Interviewer: How does an antibody cover a surface crowded with arginines, polar groups and a few hydrophobic side chains, when burying charge means stripping away water? That is the problem this site on the bacterial His repressor poses.

Target: MKQREDAARGAQARDGLARVLAALADPASVDAFLDDLCTPAEIEALADRWSVVPLLAEGMSYRQIHDETGVSVTTVGRIARCLDAGAGGYRAALEHRDEHPAGLPTA

Starting antibody Fv: VH: QVQLVQSGAEVKKPGASVKVSCKASGYTANYYPIEWVRQAPRQGLEWMGEINLNDGDKRLNQKFKDRVTMTRDTSTSTVYMELSSLRSEDTAVYYCARENAETNGYYWGQGTLVTVSS VL: DIVMTQTPLSLSVTPGQPASISCRSSQSLLDSIGYNKLYWYLHKPGQPPQLLIYEASNRVSGVPDRFSGSGSGTDFTLKISRVEAEDVGVYYCMQEDNDGKTFGGGTKVEIK

Designer: All structures and outcomes here come from computation, not experiment. H: and L: mark the binder's heavy and light chains, target residues have no prefix, and numbering is sequential along each chain. Each design modifies the parent, the best so far.

Interviewer: L:I33 rests on T75, and L:N98 on H66, S72 and V73. Any binding penalty from L:I33E with L:N98Q?

Designer: None; it's a predicted bonus, and this becomes the parent. The glutamate forms salt bridges with R49 and R78, while the glutamine retains a hydrogen bond to the V73 backbone. Charge pairing probably helps, though neither substitution is isolated.

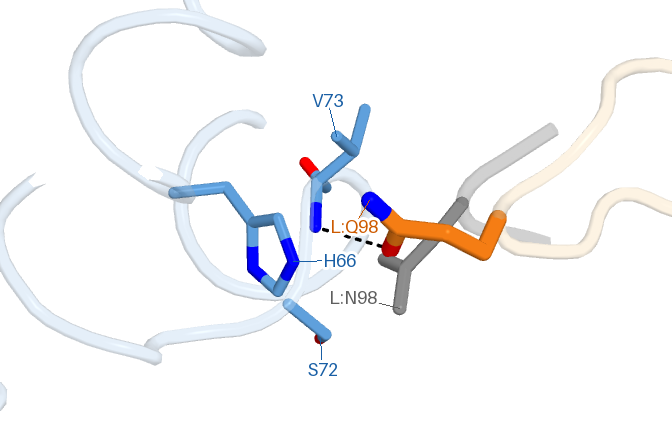
L:N98Q beside H66, S72 and V73, with the old side chain gray, the new orange and the target's residues blue. Only one of the repeated predictions is pictured each time, with dashes for its possible hydrogen bonds; only those that persist from model to model count as bonds in the text.

Interviewer: L:L29 has no steady contact, and L:Q98 touches H66 and V73. Are L:L29A and L:Q98D likely to reinforce the interaction?

Designer: No, they are predicted to undermine it. The aspartate keeps the backbone bond but trades H66 for S72. That may matter, or the alanine may support its loop less well.

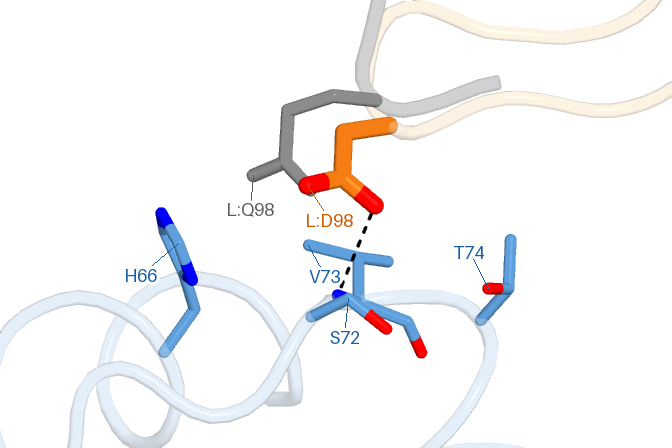
L:Q98D near H66, S72 and V73.

Interviewer: H:P33 lies against Y62, while H:R59 grazes R63 and V73. With H:P33V and H:R59Y, would the binder hold more firmly?

Designer: No, far less firmly in the prediction. No reliable pose emerges, so contacts cannot explain why.

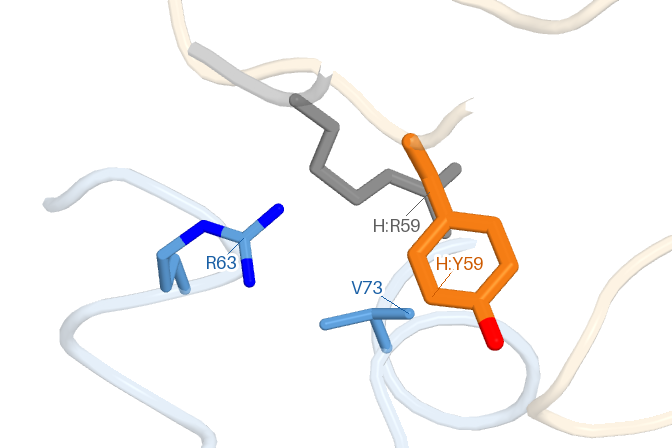
H:R59Y near R63 and V73.

Interviewer: Does H:P33G, at that Y62 contact, reduce the hold when paired with L:Q98N, beside H66 and V73?

Designer: No, the modelled hold becomes firmer, and both carry forward. Glycine makes no steady contact, asparagine keeps glutamine's partners, and H:E99 gains a hydrogen bond to Y62. Removing the proline ring may let neighbouring residues settle.

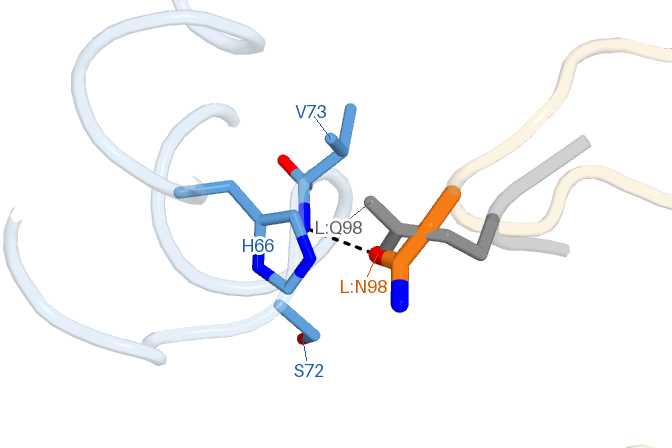
L:Q98N near H66, S72 and V73.

Interviewer: H:D55 hydrogen-bonds to the S61 backbone, and L:Y35 leans on R78. Your call on H:D55L with L:Y35I: keep, cut or indifferent?

Designer: Cut; predicted binding worsens greatly, with no dependable pose. Losing either the hydrogen bond or the aromatic face against arginine could be responsible.

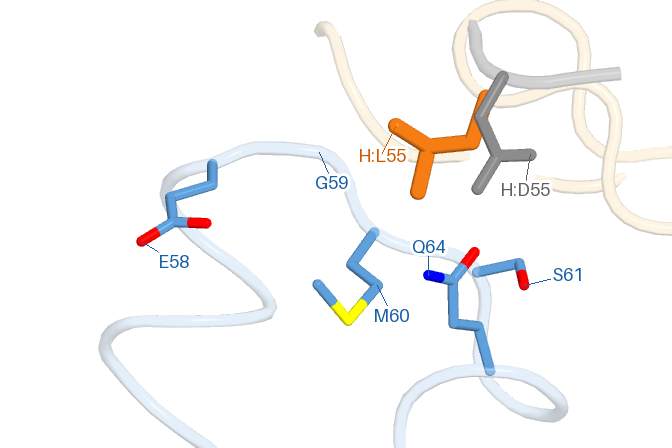
H:D55L overlaid on the parent's pose, near G59, S61 and Q64.

Interviewer: L:E55 pairs with R78. Any penalty from L:E55L together with H:D55I, again at the S61 contact?

Designer: Yes, a large computed penalty, and the binder's placement is uncertain. Both substitutions replace carboxylates with hydrocarbon, plausibly leaving polar partners unsatisfied.

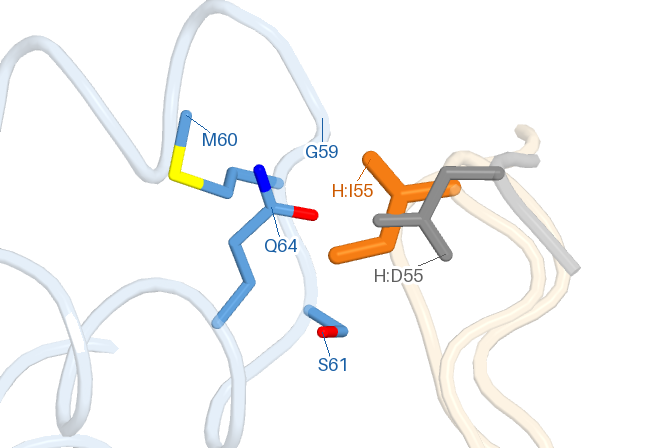
H:D55I overlaid on the parent's pose, near S61 and Q64.

Interviewer: H:N30 brushes L56, E58 and G59, while H:N100 has no regular partner. Are H:N30T and H:N100P likely to reinforce binding?

Designer: No, they are expected to undermine it badly. No convincing pose results; proline might distort the third heavy-chain binding loop.

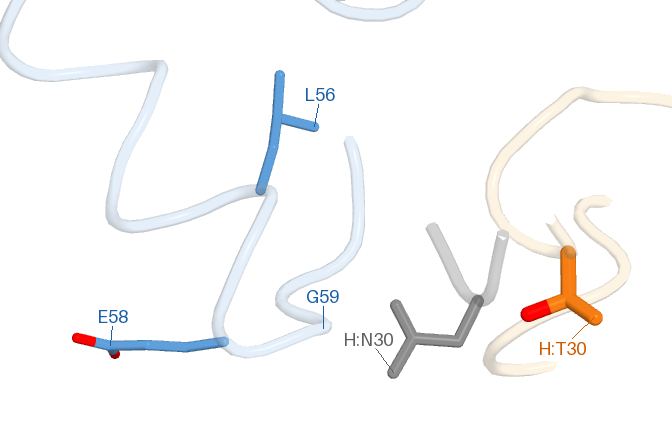
H:N30T near L56, E58 and G59.

Interviewer: H:D57 hydrogen-bonds to S61 and pairs with R63, which H:R59 also touches. Would H:D57L with H:R59Y hold more firmly?

Designer: No, less firmly, as modelled. Leucine meets Q64 and tyrosine meets R63, but the aspartate's bonds disappear, as does H:D55's backbone bond. The new packing apparently cannot compensate.

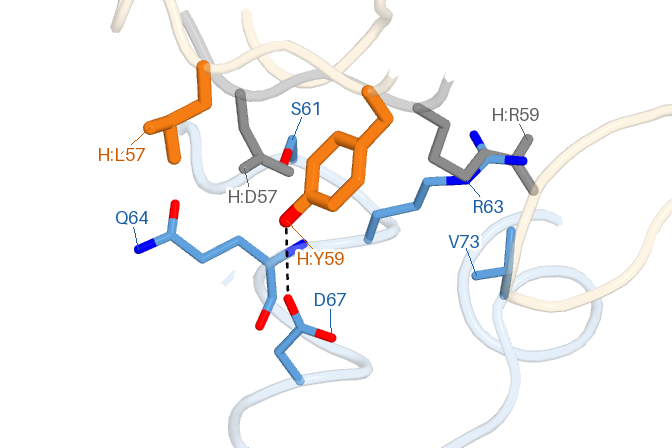
H:D57L and H:R59Y near S61, R63 and Q64.

Interviewer: H:D55 bonds to S61, and L:E33 bridges R49 and R78. Do H:D55K and L:E33Y reduce the hold?

Designer: Yes, the predicted hold drops sharply, without a trustworthy pose. Removing two negative charges and adding a positive one probably suits this arginine-rich site poorly.

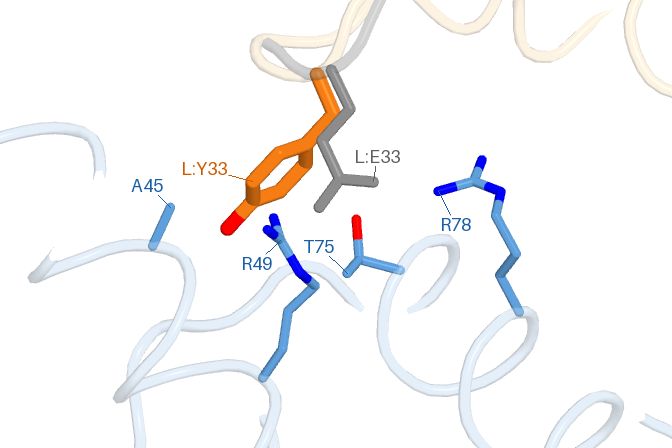
L:E33Y overlaid on the parent's pose, near R49, T75 and R78.

Interviewer: L:D31 pairs with R78, and L:K37 rests on T74. Keep, cut or indifferent on L:D31W with L:K37L?

Designer: Cut; computed binding is far worse. Tryptophan hydrogen-bonds to S72 and leucine still touches T74, but L:E96 leaves T74. The lost salt bridge or the added bulk may be to blame.

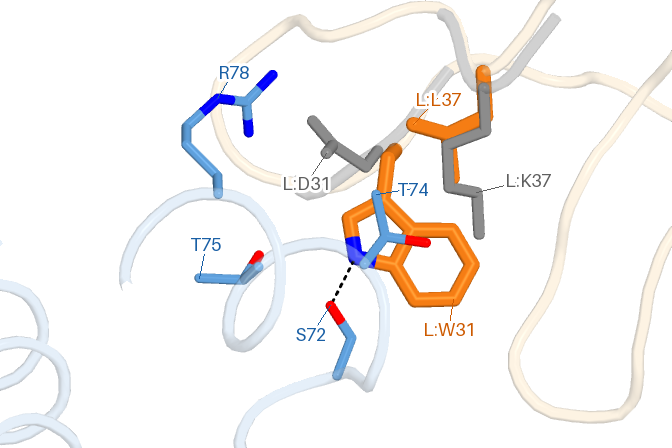
L:D31W and L:K37L near S72, T74 and R78.

Interviewer: H:N30 skims L56, E58 and G59, and H:A101 sits against R81 and D84. Any penalty from H:N30H with H:A101D?

Designer: Yes, a heavy predicted penalty, with the pose unresolved. Aspartate may crowd the alanine's space and repel D84, despite R81 nearby.

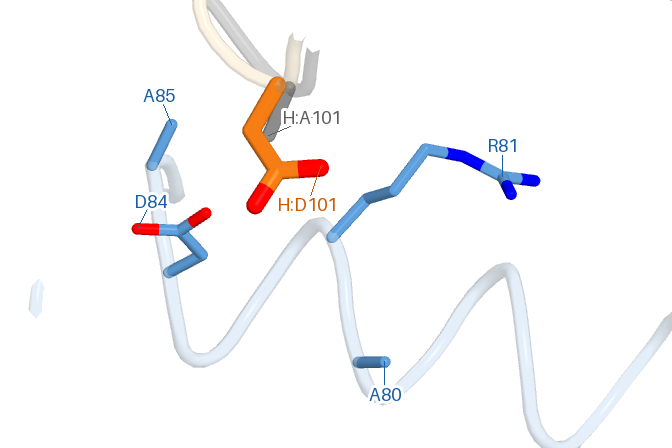
H:A101D overlaid on the parent's pose, near R81 and D84.

Interviewer: H:A29 just reaches D84, while H:E99 bonds to Y62 and pairs with R81. Are H:A29V and H:E99L likely to reinforce the interaction?

Designer: No, it is strongly undermined in the model. Valine's contact is as faint as alanine's, and leucine touches R81 without either polar bond, which is the likelier cause.

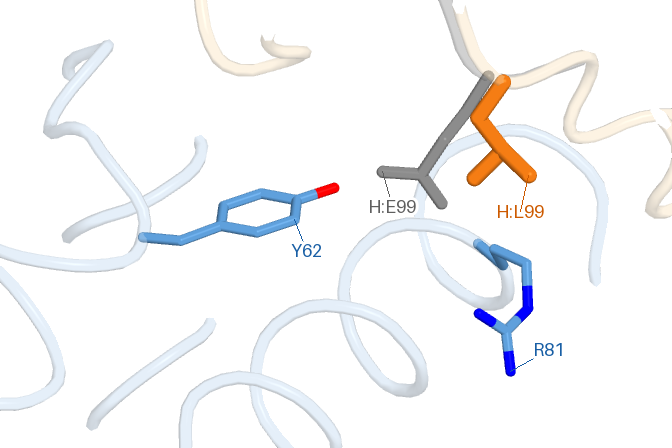
H:E99L near Y62 and R81.

Interviewer: H:Y31 nestles against L56, A80 and L83, bonding to the A80 backbone, and H:R59 touches R63. Would H:Y31I with H:R59E hold more firmly?

Designer: No, far less firmly by prediction. Isoleucine loses L83 and the backbone bond. The glutamate pairs with R63 as H:D57 stops doing so, so the new salt bridge may add little.

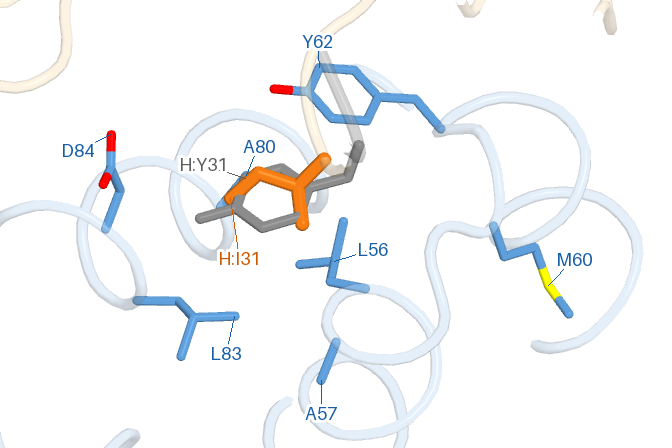
H:Y31I near L56, A80 and L83.

Interviewer: H:D57 engages S61 and R63, while H:E102 hardly reaches A85. Do H:D57Y and H:E102Y reduce the hold?

Designer: No, the predicted hold is firmer, making this the parent. H:Y57 lies along R63 and Q64 and hydrogen-bonds to D67, H:Y102 rests on A85, and L:D99 now pairs with R63. Tyrosine may offer a mix of packing and polarity that leucine lacks, but the two substitutions cannot be separated.

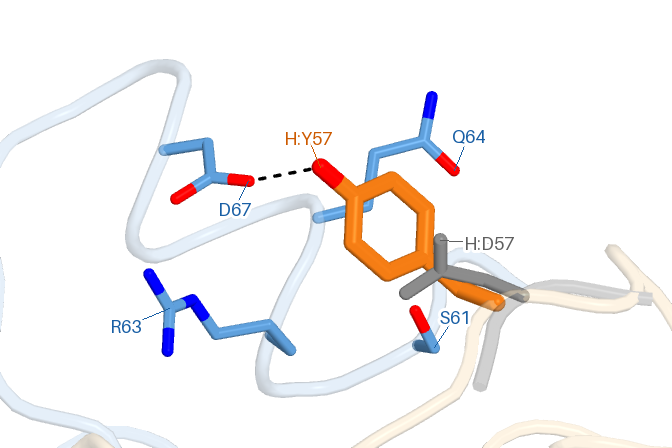
H:D57Y near R63, Q64 and D67.

Interviewer: H:Y32 hydrogen-bonds to D84, and H:A101 touches R81 and D84. Your call on H:Y32S with H:A101G?

Designer: Cut; expected binding falls steeply, and no clear pose remains. Shrinking both side chains probably removes support around D84.

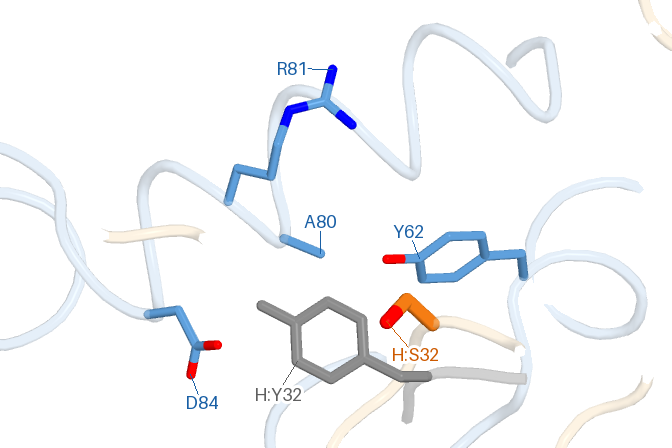
H:Y32S near R81 and D84.

Interviewer: H:R59 contacts R63, and L:D31 pairs with R78. Any penalty from H:R59D with L:D31G?

Designer: Yes, a large modelled penalty. The new aspartate pairs with R63, but R78 loses its salt bridges to both L:D31 and L:E33. Glycine may loosen that light-chain loop.

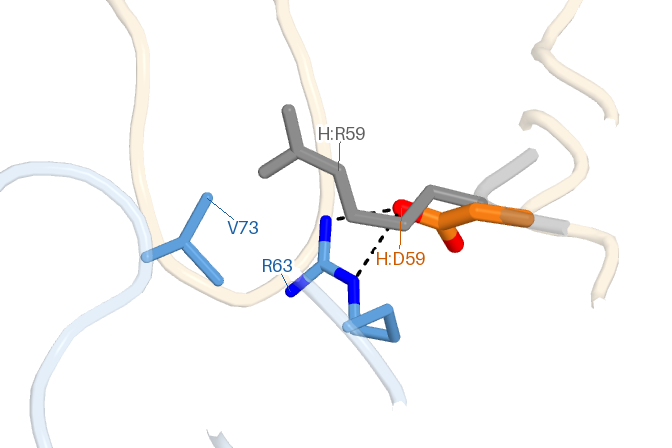
H:R59D near R63 and V73.

Interviewer: H:Y57 meets R63, Q64 and D67, and L:L29 has no steady partner. Are H:Y57D and L:L29A likely to reinforce binding?

Designer: No, they are predicted to undermine it severely. Aspartate regains its bonds to S61 and R63, but the Q64 and D67 contacts and L:D99's salt bridge go. Both designs containing L:L29A fare worse, so an indirect cost there is also possible.

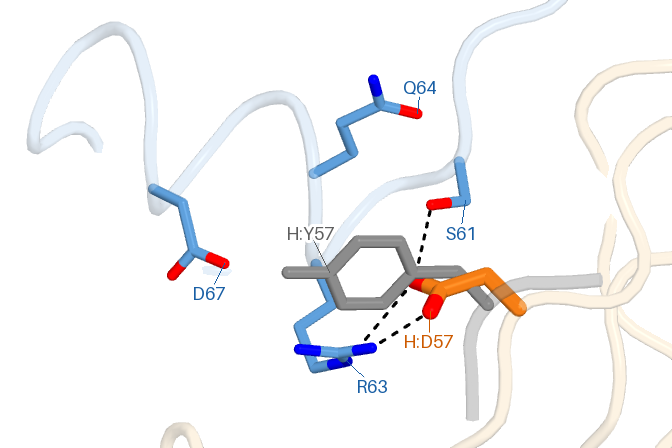
H:Y57D near S61, R63 and D67.

Interviewer: H:Y31 covers L56, A80 and L83, and L:K37 touches T74. Would H:Y31F with L:K37G hold more firmly?

Designer: No, about as firmly in the prediction, so the parent stays. Phenylalanine meets L56, G59 and A80 without the backbone bond, suggesting that the ring matters more than the hydroxyl. Glycine scarcely reaches T74. Two R78 salt bridges also vanish, perhaps offset by new hydrogen bonds from L:D31 to S72 and H:N104 to R81, so lost bridges alone may not explain earlier setbacks.

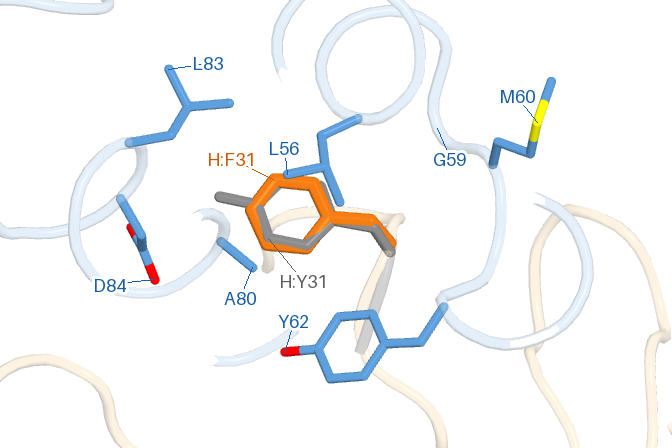
H:Y31F near L56, G59 and A80.

Interviewer: Which design ranks highest overall?

Designer: The one carrying H:P33G, H:D57Y, H:E102Y and L:I33E, with L:N98 as at the start. Its predicted binding is far better than the starting design's, with moderate confidence in the modelled interface.

Its sequence: VH: QVQLVQSGAEVKKPGASVKVSCKASGYTANYYGIEWVRQAPRQGLEWMGEINLNDGYKRLNQKFKDRVTMTRDTSTSTVYMELSSLRSEDTAVYYCARENAYTNGYYWGQGTLVTVSS VL: DIVMTQTPLSLSVTPGQPASISCRSSQSLLDSEGYNKLYWYLHKPGQPPQLLIYEASNRVSGVPDRFSGSGSGTDFTLKISRVEAEDVGVYYCMQEDNDGKTFGGGTKVEIK

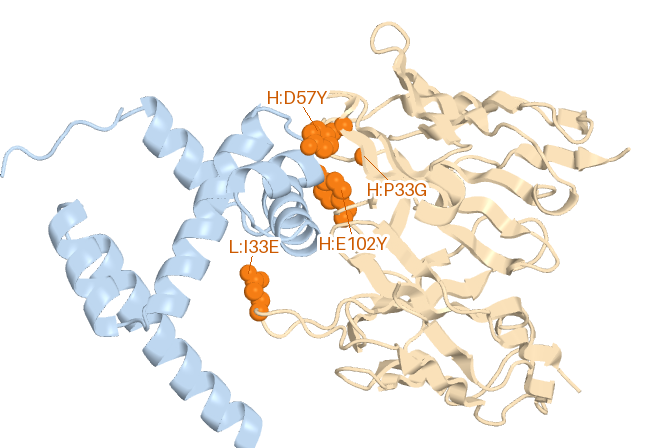
The final complex, with the target pale blue, the binder pale orange and side chains that differ from the start as orange spheres.

Interviewer: What does this target want from a binder?

Designer: The predictions favor carboxylates facing its arginines: L:D31, L:E33 and L:E55 around R78, with L:E33 also reaching R49, H:E99 at R81 and L:D99 at R63. They favor aromatic rings at H:31 against L56 and A80, H:32 at D84, H:57 along R63 and Q64, H:102 at A85 and L:35 at R78. They also favor glycine at H:33, alanine at H:101 and an aspartate at H:55 to bond with S61.

They disfavor swapping the interface acids for aliphatic side chains, proline at H:100, trimming L:L29, and adding acids indiscriminately, since designs with new ones at H:59, H:101 or L:98 all rank lower. Because every design changes two residues, each preference for a single position remains an inference.